Point mutations in a minibinder designed against a NIPSNAP domain-containing protein

The target is a NIPSNAP domain-containing protein from Pseudomonadota.

Target sequence: MIVEERIYDLRPNGAREFAQHFEREGIAIQRPVLGRLIGYFYTDIGPLNQVVHLWGYEDLEDRARRRAILLAMPEWQEYVRKNIQPLLVRMQNKILLPMSFSPPLPPLWQPEDEHARR

Starting binder sequence: GKIKFSPSSEDLLYAILLMMYKALKKGGKNSKKFKAYAKLVAKQGPKAVKVAKKAFAKGIKTTKDLEKAFDSLVSR

Predicted complex (target, then binder):
């Protein structure tokens, strides 16, 4: 298993707008395809106007396959153009390996998981 | 019988089929979005194409119908 940390620097006050769009529309597109959402956060203290999101994958090949599908999805392309690109200043990422004592990564997204996720 | 995928491949295929179903409901089989998702299914391989064709042949009317069809076609 590997972890990807993605860091978006956004325009001033962009994190709130990003979060509203993502909650309303973006998460329903991105999470099923990428599979293992660890968490989605924004900064309260420190470098302001950042969104940080972390994803688990089996390996780099799994990540490459899932991201290739995501980036080719018309709904995702439209979402990115409308709701991310106008806010986005800069993107960074890291690929991380879990230490042996880290909590288990979350399970893969499930289509009927509203009750299972509780 | 049922078609077997790895857990990761099975999960990804269902995610694509869900978006394909949503495109079908919104714009029909001739829509650009439906065709785009059909192409993404094809990239998953011939077993994925077989599952997609059989699932959609069952007259899917809700996402629950899609899930039941998928589960009937795929084994873990």
């Amino acid at each position: 298993m590997i972890v990807e940390e993605r860091i978006y620097d956004l325009r001033p006050n962009g994190a709130r707008e990003f979060a509203q769009h993502f909650e309303r529309e973006g998460i329903a597109i991105q999470r099923p395809v990428l599979g293992r959402l660890i968490g989605y956060f924004y900064t309260d203290i420190g470098p302001l106007n950042q969104v940080v999101h972390l994803w688990g994958y089996e390996d780099l090949e799994d990540r490459a396959r899932r991201r290739a599908i995501l980036l080719a999805m018309p709904e995702w392309q439209e979402y990115v153009r409308k709701n991310i690109q106008p806010l986005l200043v800069r993107m960074q990422n890291k690929i991380l390996l879990p230490m042996s004592f880290s909590p288990p990564l979350p399970p893969l997204w499930q289509p009927e998981d509203e009750h299972a996720r509780r | 019988g049922k078609i077997k995928f790895s857990p990761s491949s099975e999960d990804l295929l269902y995610a694509i089929l869900l978006m394909m179903y949503k495109a079908l409901k919104k714009g029909g089989k001739n829509s650009k979005k439906f065709k785009a998702y059909a192409k993404l299914v094809a990239k998953q391989g011939p077993k994925a194409v077989k599952v997609a064709k059989k699932a959609f042949a069952k007259g899917i009317k809700t996402t629950k119908d899609l899930e039941k069809a998928f589960d009937s076609l795929v084994s873990r």

All structures and binding effects described here are computed estimates that await experimental testing.

The starting binder serves as the template, the best design so far, until a mutant surpasses it. Changing L to M at position 18, in helix 1, is predicted to impair binding. Binder L18 only grazes target W109, and M18 keeps no consistent contact with the target. So marginal a contact does little to explain the result, and the template keeps L18.

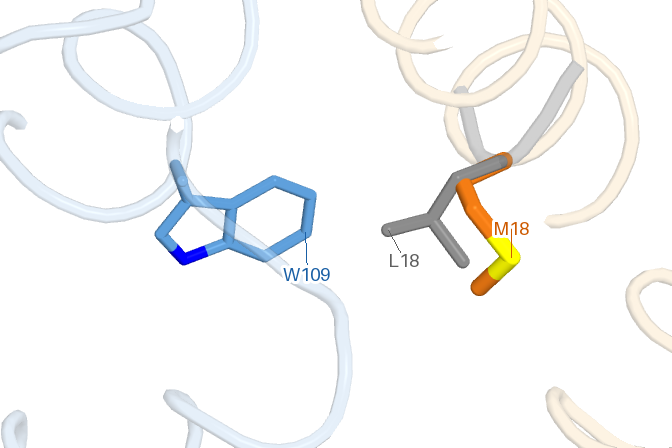
L to M at position 18, with the old side chain in gray, the new one in orange and target W109 in blue. Throughout, dashed lines are the polar contacts of just the one model drawn; the text follows the consensus of the predictions, so the two can differ.

Mutating L to Q at position 12, also in helix 1, is predicted to impair binding severely. Binder L12 lies against target V33, R65, R66 and I69. Glutamine hydrogen-bonds to R65 and still meets R66 and I69, but not V33. Binder S8 also loses its backbone hydrogen bond to target R66, and binder L40 parts from target I69. The new polar bond apparently cannot replace leucine's nonpolar packing.

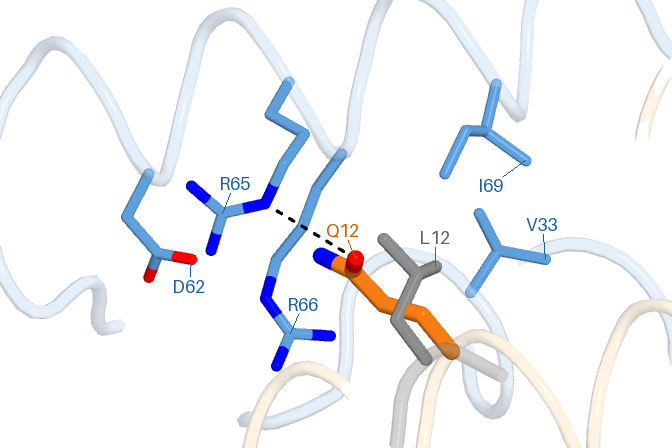
L to Q at position 12, with target V33, D62, R65, R66 and I69.

In helix 2, Y to I at position 37 greatly impairs predicted binding. Binder Y37 rests on target M73, P74 and E75 and hydrogen-bonds to E75. The mutant cannot be placed reliably on the target, so its contacts are unknown. The shorter, beta-branched isoleucine may fail to reach this patch or may suit the helix poorly.

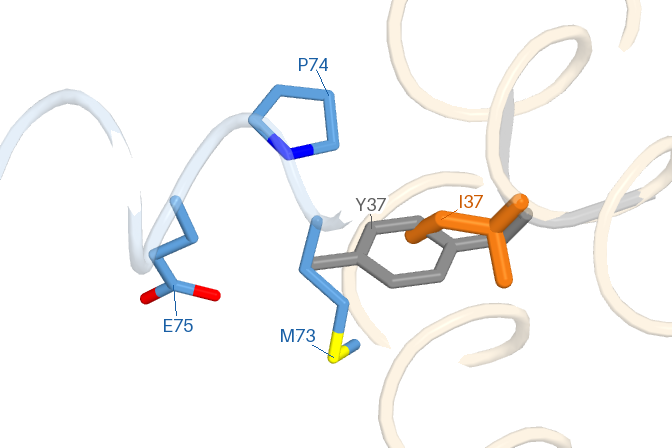
Y to I at position 37, with target M73, P74 and E75.

A to K at position 15, in helix 1, is predicted to leave binding about the same. Binder A15 touches target P32 and V33, whereas lysine lies along P32 and W109 and hydrogen-bonds to their backbones. Binder D11 gains a hydrogen bond to target Q110, and binder M19 reaches target V33. However, binder L12 loses target V33, and binder Y14 loses target W109 and P111. The gains and losses seem to cancel, and A15 stays.

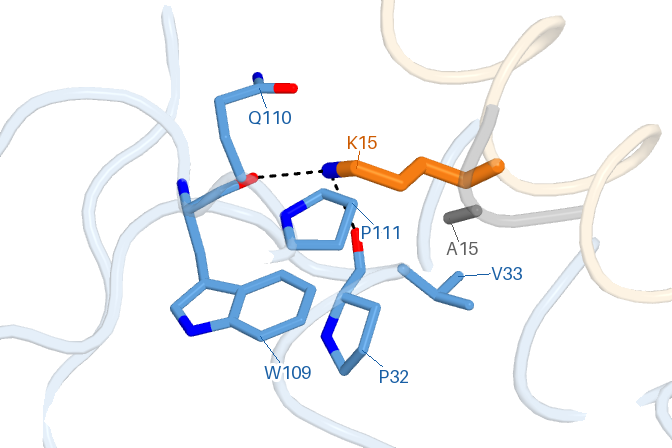
A to K at position 15, with target P32, V33, W109, Q110 and P111.

The mutation L to Y at position 12 is predicted to impair binding. Tyrosine retains leucine's contacts with target R66 and I69 but gives up V33 and R65, and binder L40 again separates from target I69. The larger, flat ring probably fits this site less closely than leucine does.

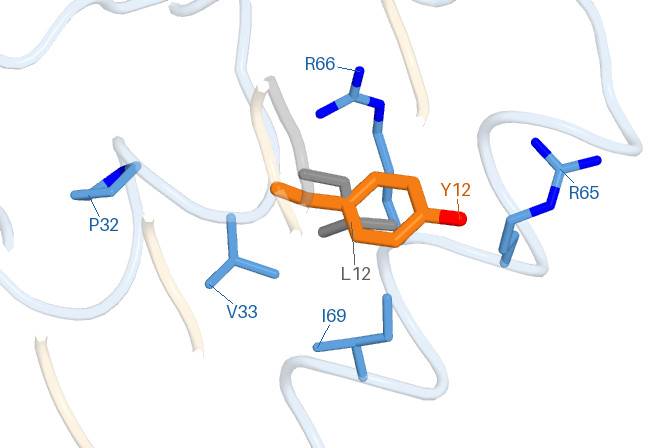
L to Y at position 12, with target P32, V33, R65, R66 and I69.

Changing D to S at position 11, in helix 1, is predicted to improve binding. Binder D11 forms a salt bridge with target R66 and touches target L108. Serine keeps the L108 contact and engages R66 through a hydrogen bond instead. A small neutral hydroxyl may be easier than a carboxylate to withdraw from water beside a leucine, while still giving the arginine a partner. This mutant becomes the template, and S11 is carried forward.

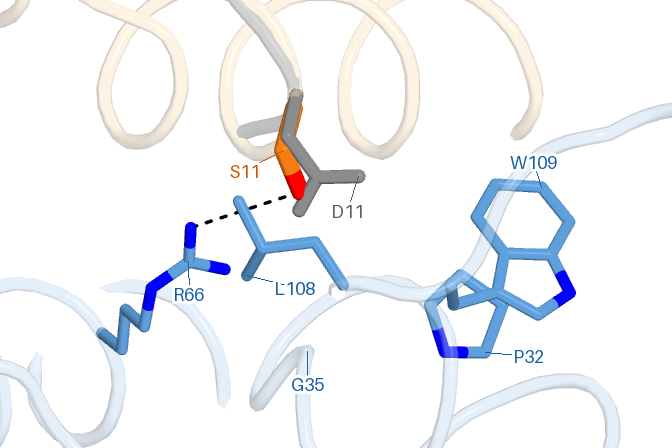
D to S at position 11, with target P32, G35, R66, L108 and W109.

On the S11 template, L to F at position 40, in helix 2, is predicted to impair binding strongly. Binder L40 here contacts target I69, A72 and M73. Phenylalanine keeps A72 and M73 but loses I69, and binder M19 loses target E75. Since both side chains are hydrophobic, the ring's size or shape is the likely difficulty.

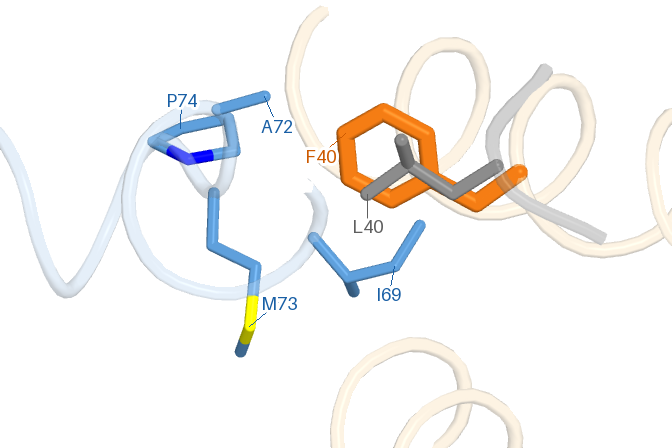
L to F at position 40, with target I69, A72, M73 and P74.

With M to Y at position 19, in helix 1, predicted binding is greatly impaired. Binder M19 lies against target M73 and E75, while tyrosine meets I69, A72 and M73 in a displaced complex. Binder L12 loses target V33, and binder K33 loses its contact with target P74 and the salt bridge it makes with E75 in this template. Tyrosine apparently cannot be accommodated without disturbing the rest of the interface.

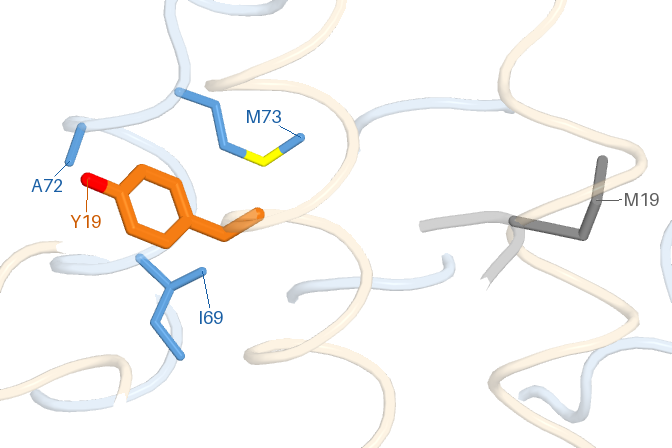
M to Y at position 19, with the old binder laid onto the new pose and target I69, A72 and M73 shown.

T to D at position 63, in helix 4, is predicted to impair binding severely. Neither side chain has a persistent contact with the target, yet the mutant docks differently. Direct contacts do not explain this result; an effect of the added charge on the binder's own structure is one possibility.

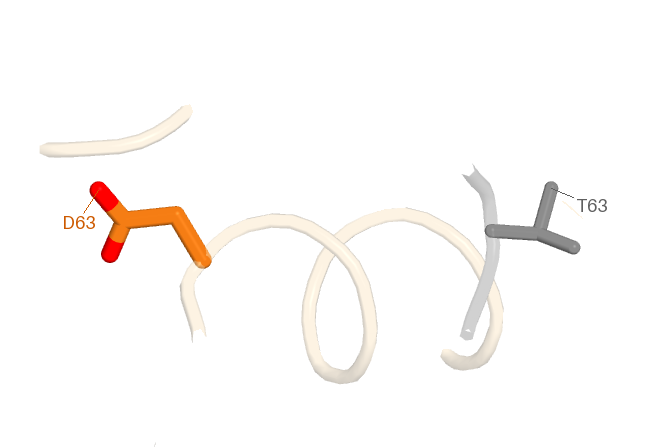
T to D at position 63, with the old binder laid onto the new pose and no target residue near enough to draw.

Mutating M to Q at position 19 has little effect on predicted binding. Glutamine preserves methionine's contact with target M73 and drops the one with E75. A flexible side chain of similar length seems adequate here even when polar, but it offers no advantage, and the template is unchanged.

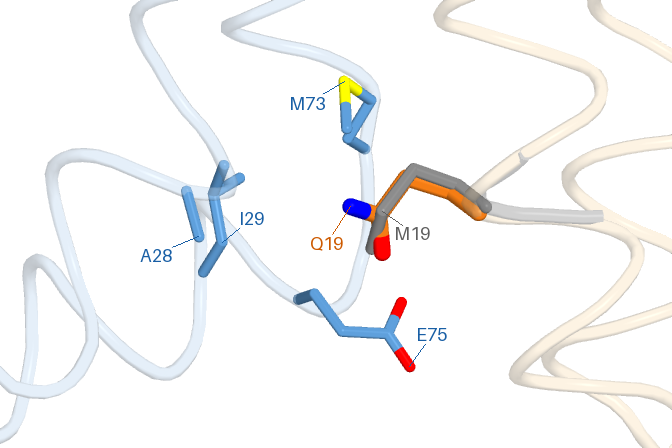
M to Q at position 19, with target A28, I29, M73 and E75.

L to F at position 12 is predicted to impair binding substantially. Phenylalanine still touches target R65, R66 and I69 but loses V33, and binder L40 no longer meets target I69. Tyrosine incurs these losses too, which suggests that an aromatic ring fits poorly here with or without a hydroxyl. The contacts do not show why the penalty is larger for phenylalanine.

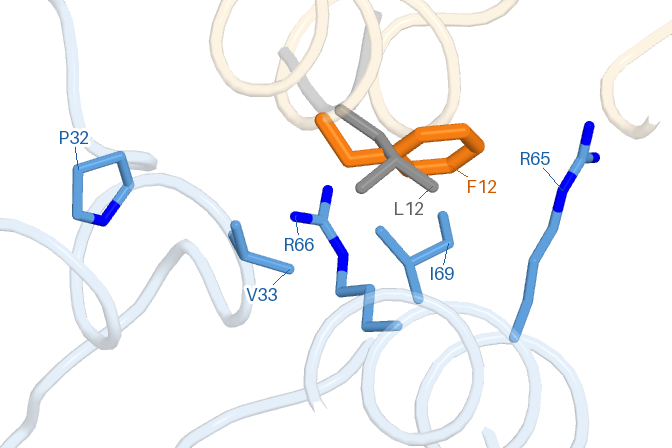
L to F at position 12, with target P32, V33, R65, R66 and I69.

For M to R at position 19, binding is predicted to be essentially unchanged. Arginine keeps target M73, exchanges the E75 contact for one with I29, and hydrogen-bonds to the backbone of target A28. Its aliphatic stem plausibly stands in for methionine, while the cost of partly burying a charge may offset the new bond. The mutation is not retained.

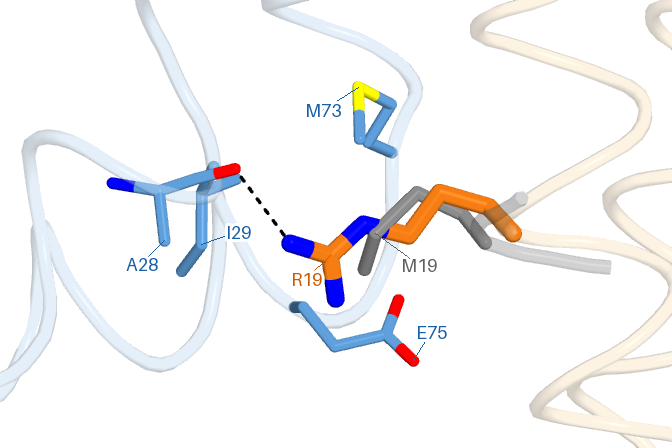
M to R at position 19, with target A28, I29, M73 and E75.

Changing Y to M at position 37 is predicted to leave binding much as it is. Methionine touches only target M73, giving up tyrosine's contacts with P74 and E75, including the hydrogen bond. Binder M19 gains target I29, while binder M19 and K33 lose packing against target E75, and binder L12 loses target V33. The ring and its hydrogen bond therefore appear dispensable. Given the isoleucine result, reach or the absence of beta-branching may matter more. Y37 remains in the template.

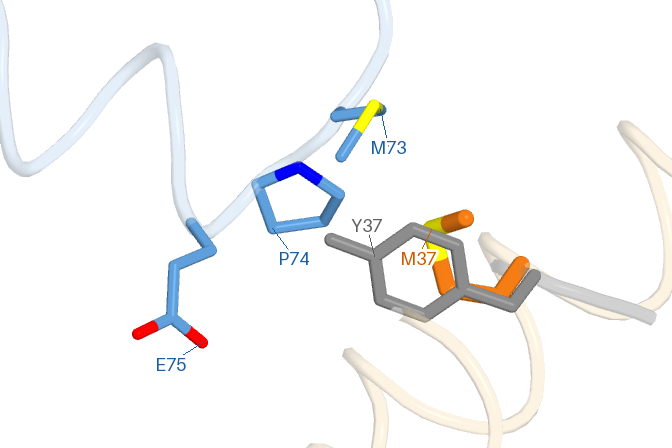
Y to M at position 37, with target M73, P74 and E75.

In helix 2, Q to Y at position 44 is predicted to impair binding greatly. Binder Q44 just brushes target R65 and I69. Tyrosine makes no lasting target contact, and the binder adopts a different pose. The loss of such light contacts hardly accounts for the effect, although a bulky ring at the rim of the interface might obstruct the original arrangement.

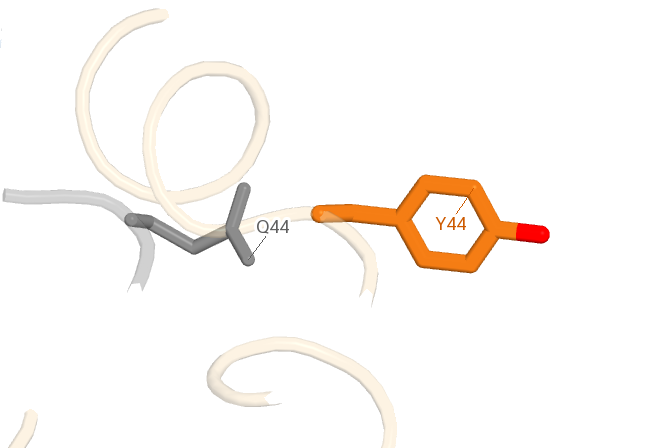
Q to Y at position 44, with the old binder superimposed on the new pose and no target residue near enough to draw.

The mutation L to E at position 40 sharply impairs predicted binding. Where leucine sits against target I69, A72 and M73, glutamate only skims I69 and A72. Binder S11 loses its hydrogen bond to target R66, and target E75 loses both its contact with binder M19 and its salt bridge with binder K33. A carboxylate is probably ill suited to this nonpolar patch. Together with the phenylalanine mutant, this suggests that both shape and hydrophobicity count at position 40.

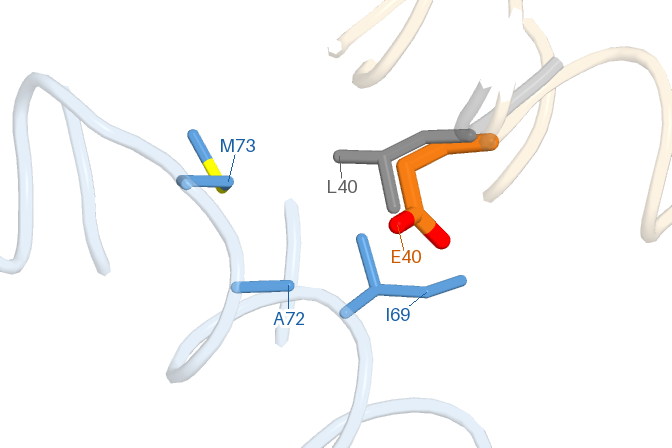
L to E at position 40, with target I69, A72 and M73.

K to R at position 33, in helix 2, is predicted to make no appreciable difference to binding. Like lysine, arginine lies against target P74 and E75 and forms salt bridges with E75 and E78. Either long, positive side chain seems to complement this acidic stretch, and the template keeps K33.

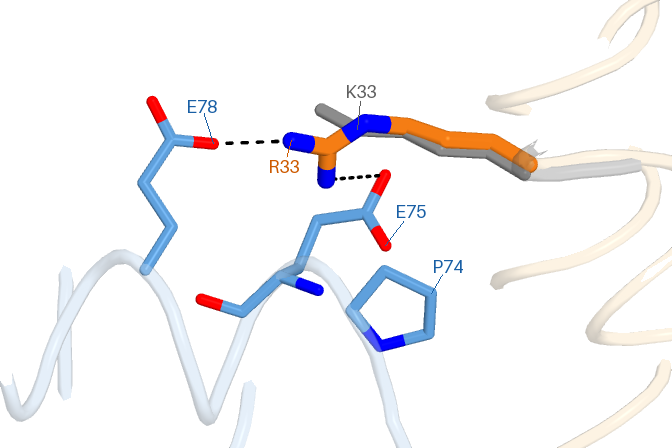
K to R at position 33, with target P74, E75 and E78.

Mutating M to F at position 19 is predicted to improve binding. Phenylalanine maintains the contacts with target M73 and E75 and adds I29. Arginine also reaches I29 without benefit, so the gain probably comes from filling the space between I29 and M73 with a rigid, nonpolar group. Tyrosine differs only by a hydroxyl, which may find no room or partner at the tip of the ring, whereas flexible glutamine and arginine can redirect their polar ends. The new template carries S11 and F19.

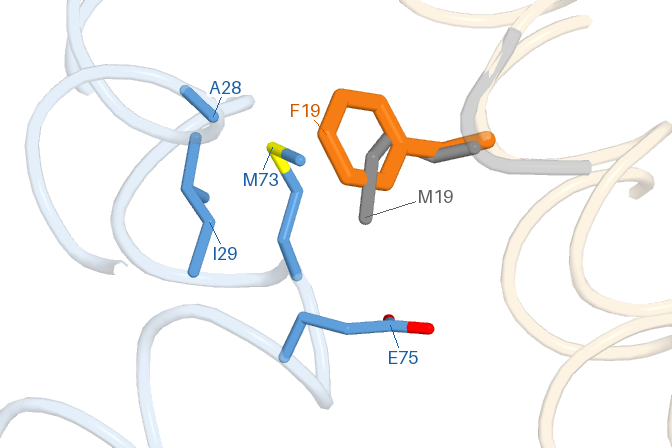
M to F at position 19, with target A28, I29, M73 and E75.

On this template, L to Q at position 12 is again predicted to impair binding severely. Leucine's contacts with target V33, R65, R66 and I69 disappear, glutamine establishes no stable replacement, and the binder shifts. Binder S8 and S11 lose their hydrogen bonds to target R66, and binder K33 leaves target P74. The interface appears to depend on L12 even with S11 and F19 present.

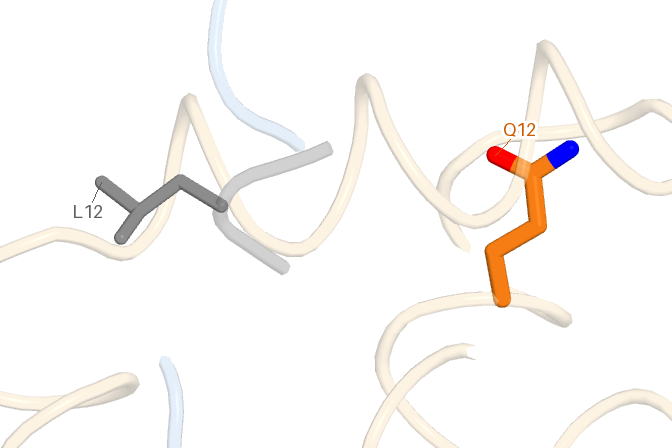
L to Q at position 12, with the old binder laid onto the new pose and no target residue near enough to draw.

E to V at position 67, in helix 4, is predicted to impair binding strongly. Binder E67 touches target P111, whereas valine has no consistent target contact. The binder moves, with its Y14 losing target W109 and its F19 losing target E75. Valine may be too short to reach P111, and its beta-branching may also unsettle the helix. E67 is retained.

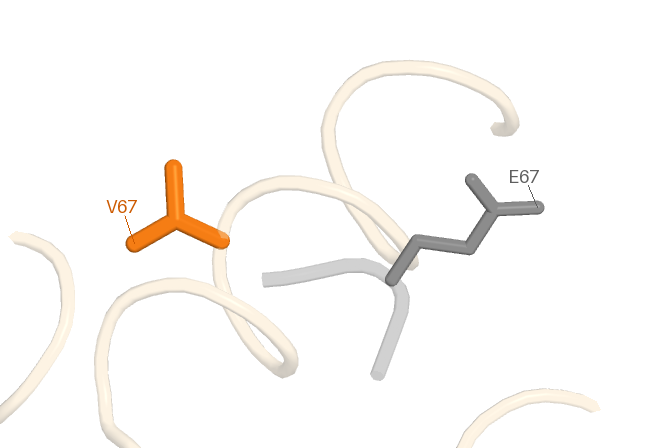
E to V at position 67, with the old binder superimposed on the new pose and no target residue near enough to draw.

The best design overall combines D to S at position 11 with M to F at position 19. It is predicted to bind far better than the starting binder, and its interface is modelled with confidence.

Final binder sequence: GKIKFSPSSESLLYAILLFMYKALKKGGKNSKKFKAYAKLVAKQGPKAVKVAKKAFAKGIKTTKDLEKAFDSLVSR

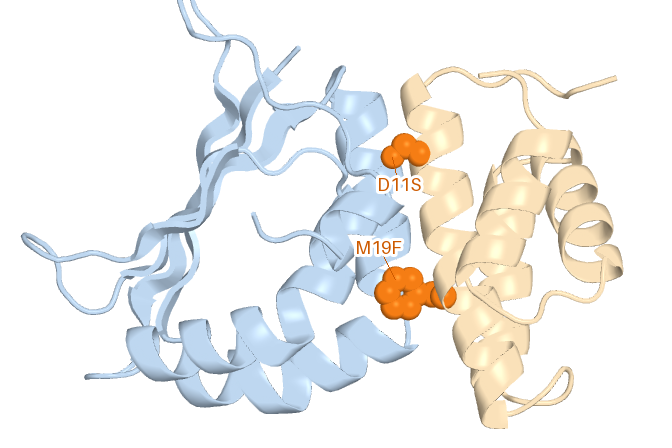
The whole final complex, with the target in pale blue, the binder in pale orange and binder S11 and F19 as orange spheres.

The predictions favor a binder that presents closely fitted nonpolar side chains from helices 1 and 2. Position 12 prefers leucine, against target V33, R65, R66 and I69, and so does position 40, against target I69 and A72. Position 19 does best with phenylalanine spanning target I29, M73 and E75, although long, flexible residues are tolerated. Position 37 accepts tyrosine or methionine, both of which reach target M73.

Around this core, the predictions favor serine over aspartate at position 11, facing target R66 and L108, and accept lysine or arginine at position 33, facing target E75 and E78. Glutamate is preferred to valine at position 67, beside target P111, while position 15 takes alanine or lysine. Binder S8, Y14, I16 and A36 also contact the target, but their preferences are untested.

The predictions disfavor glutamine or aromatic rings at position 12, phenylalanine or glutamate at 40, tyrosine at 19 and isoleucine at 37. They also disfavor methionine at 18, tyrosine at 44 and aspartate at 63, so a position with little or no target contact is not necessarily free to vary.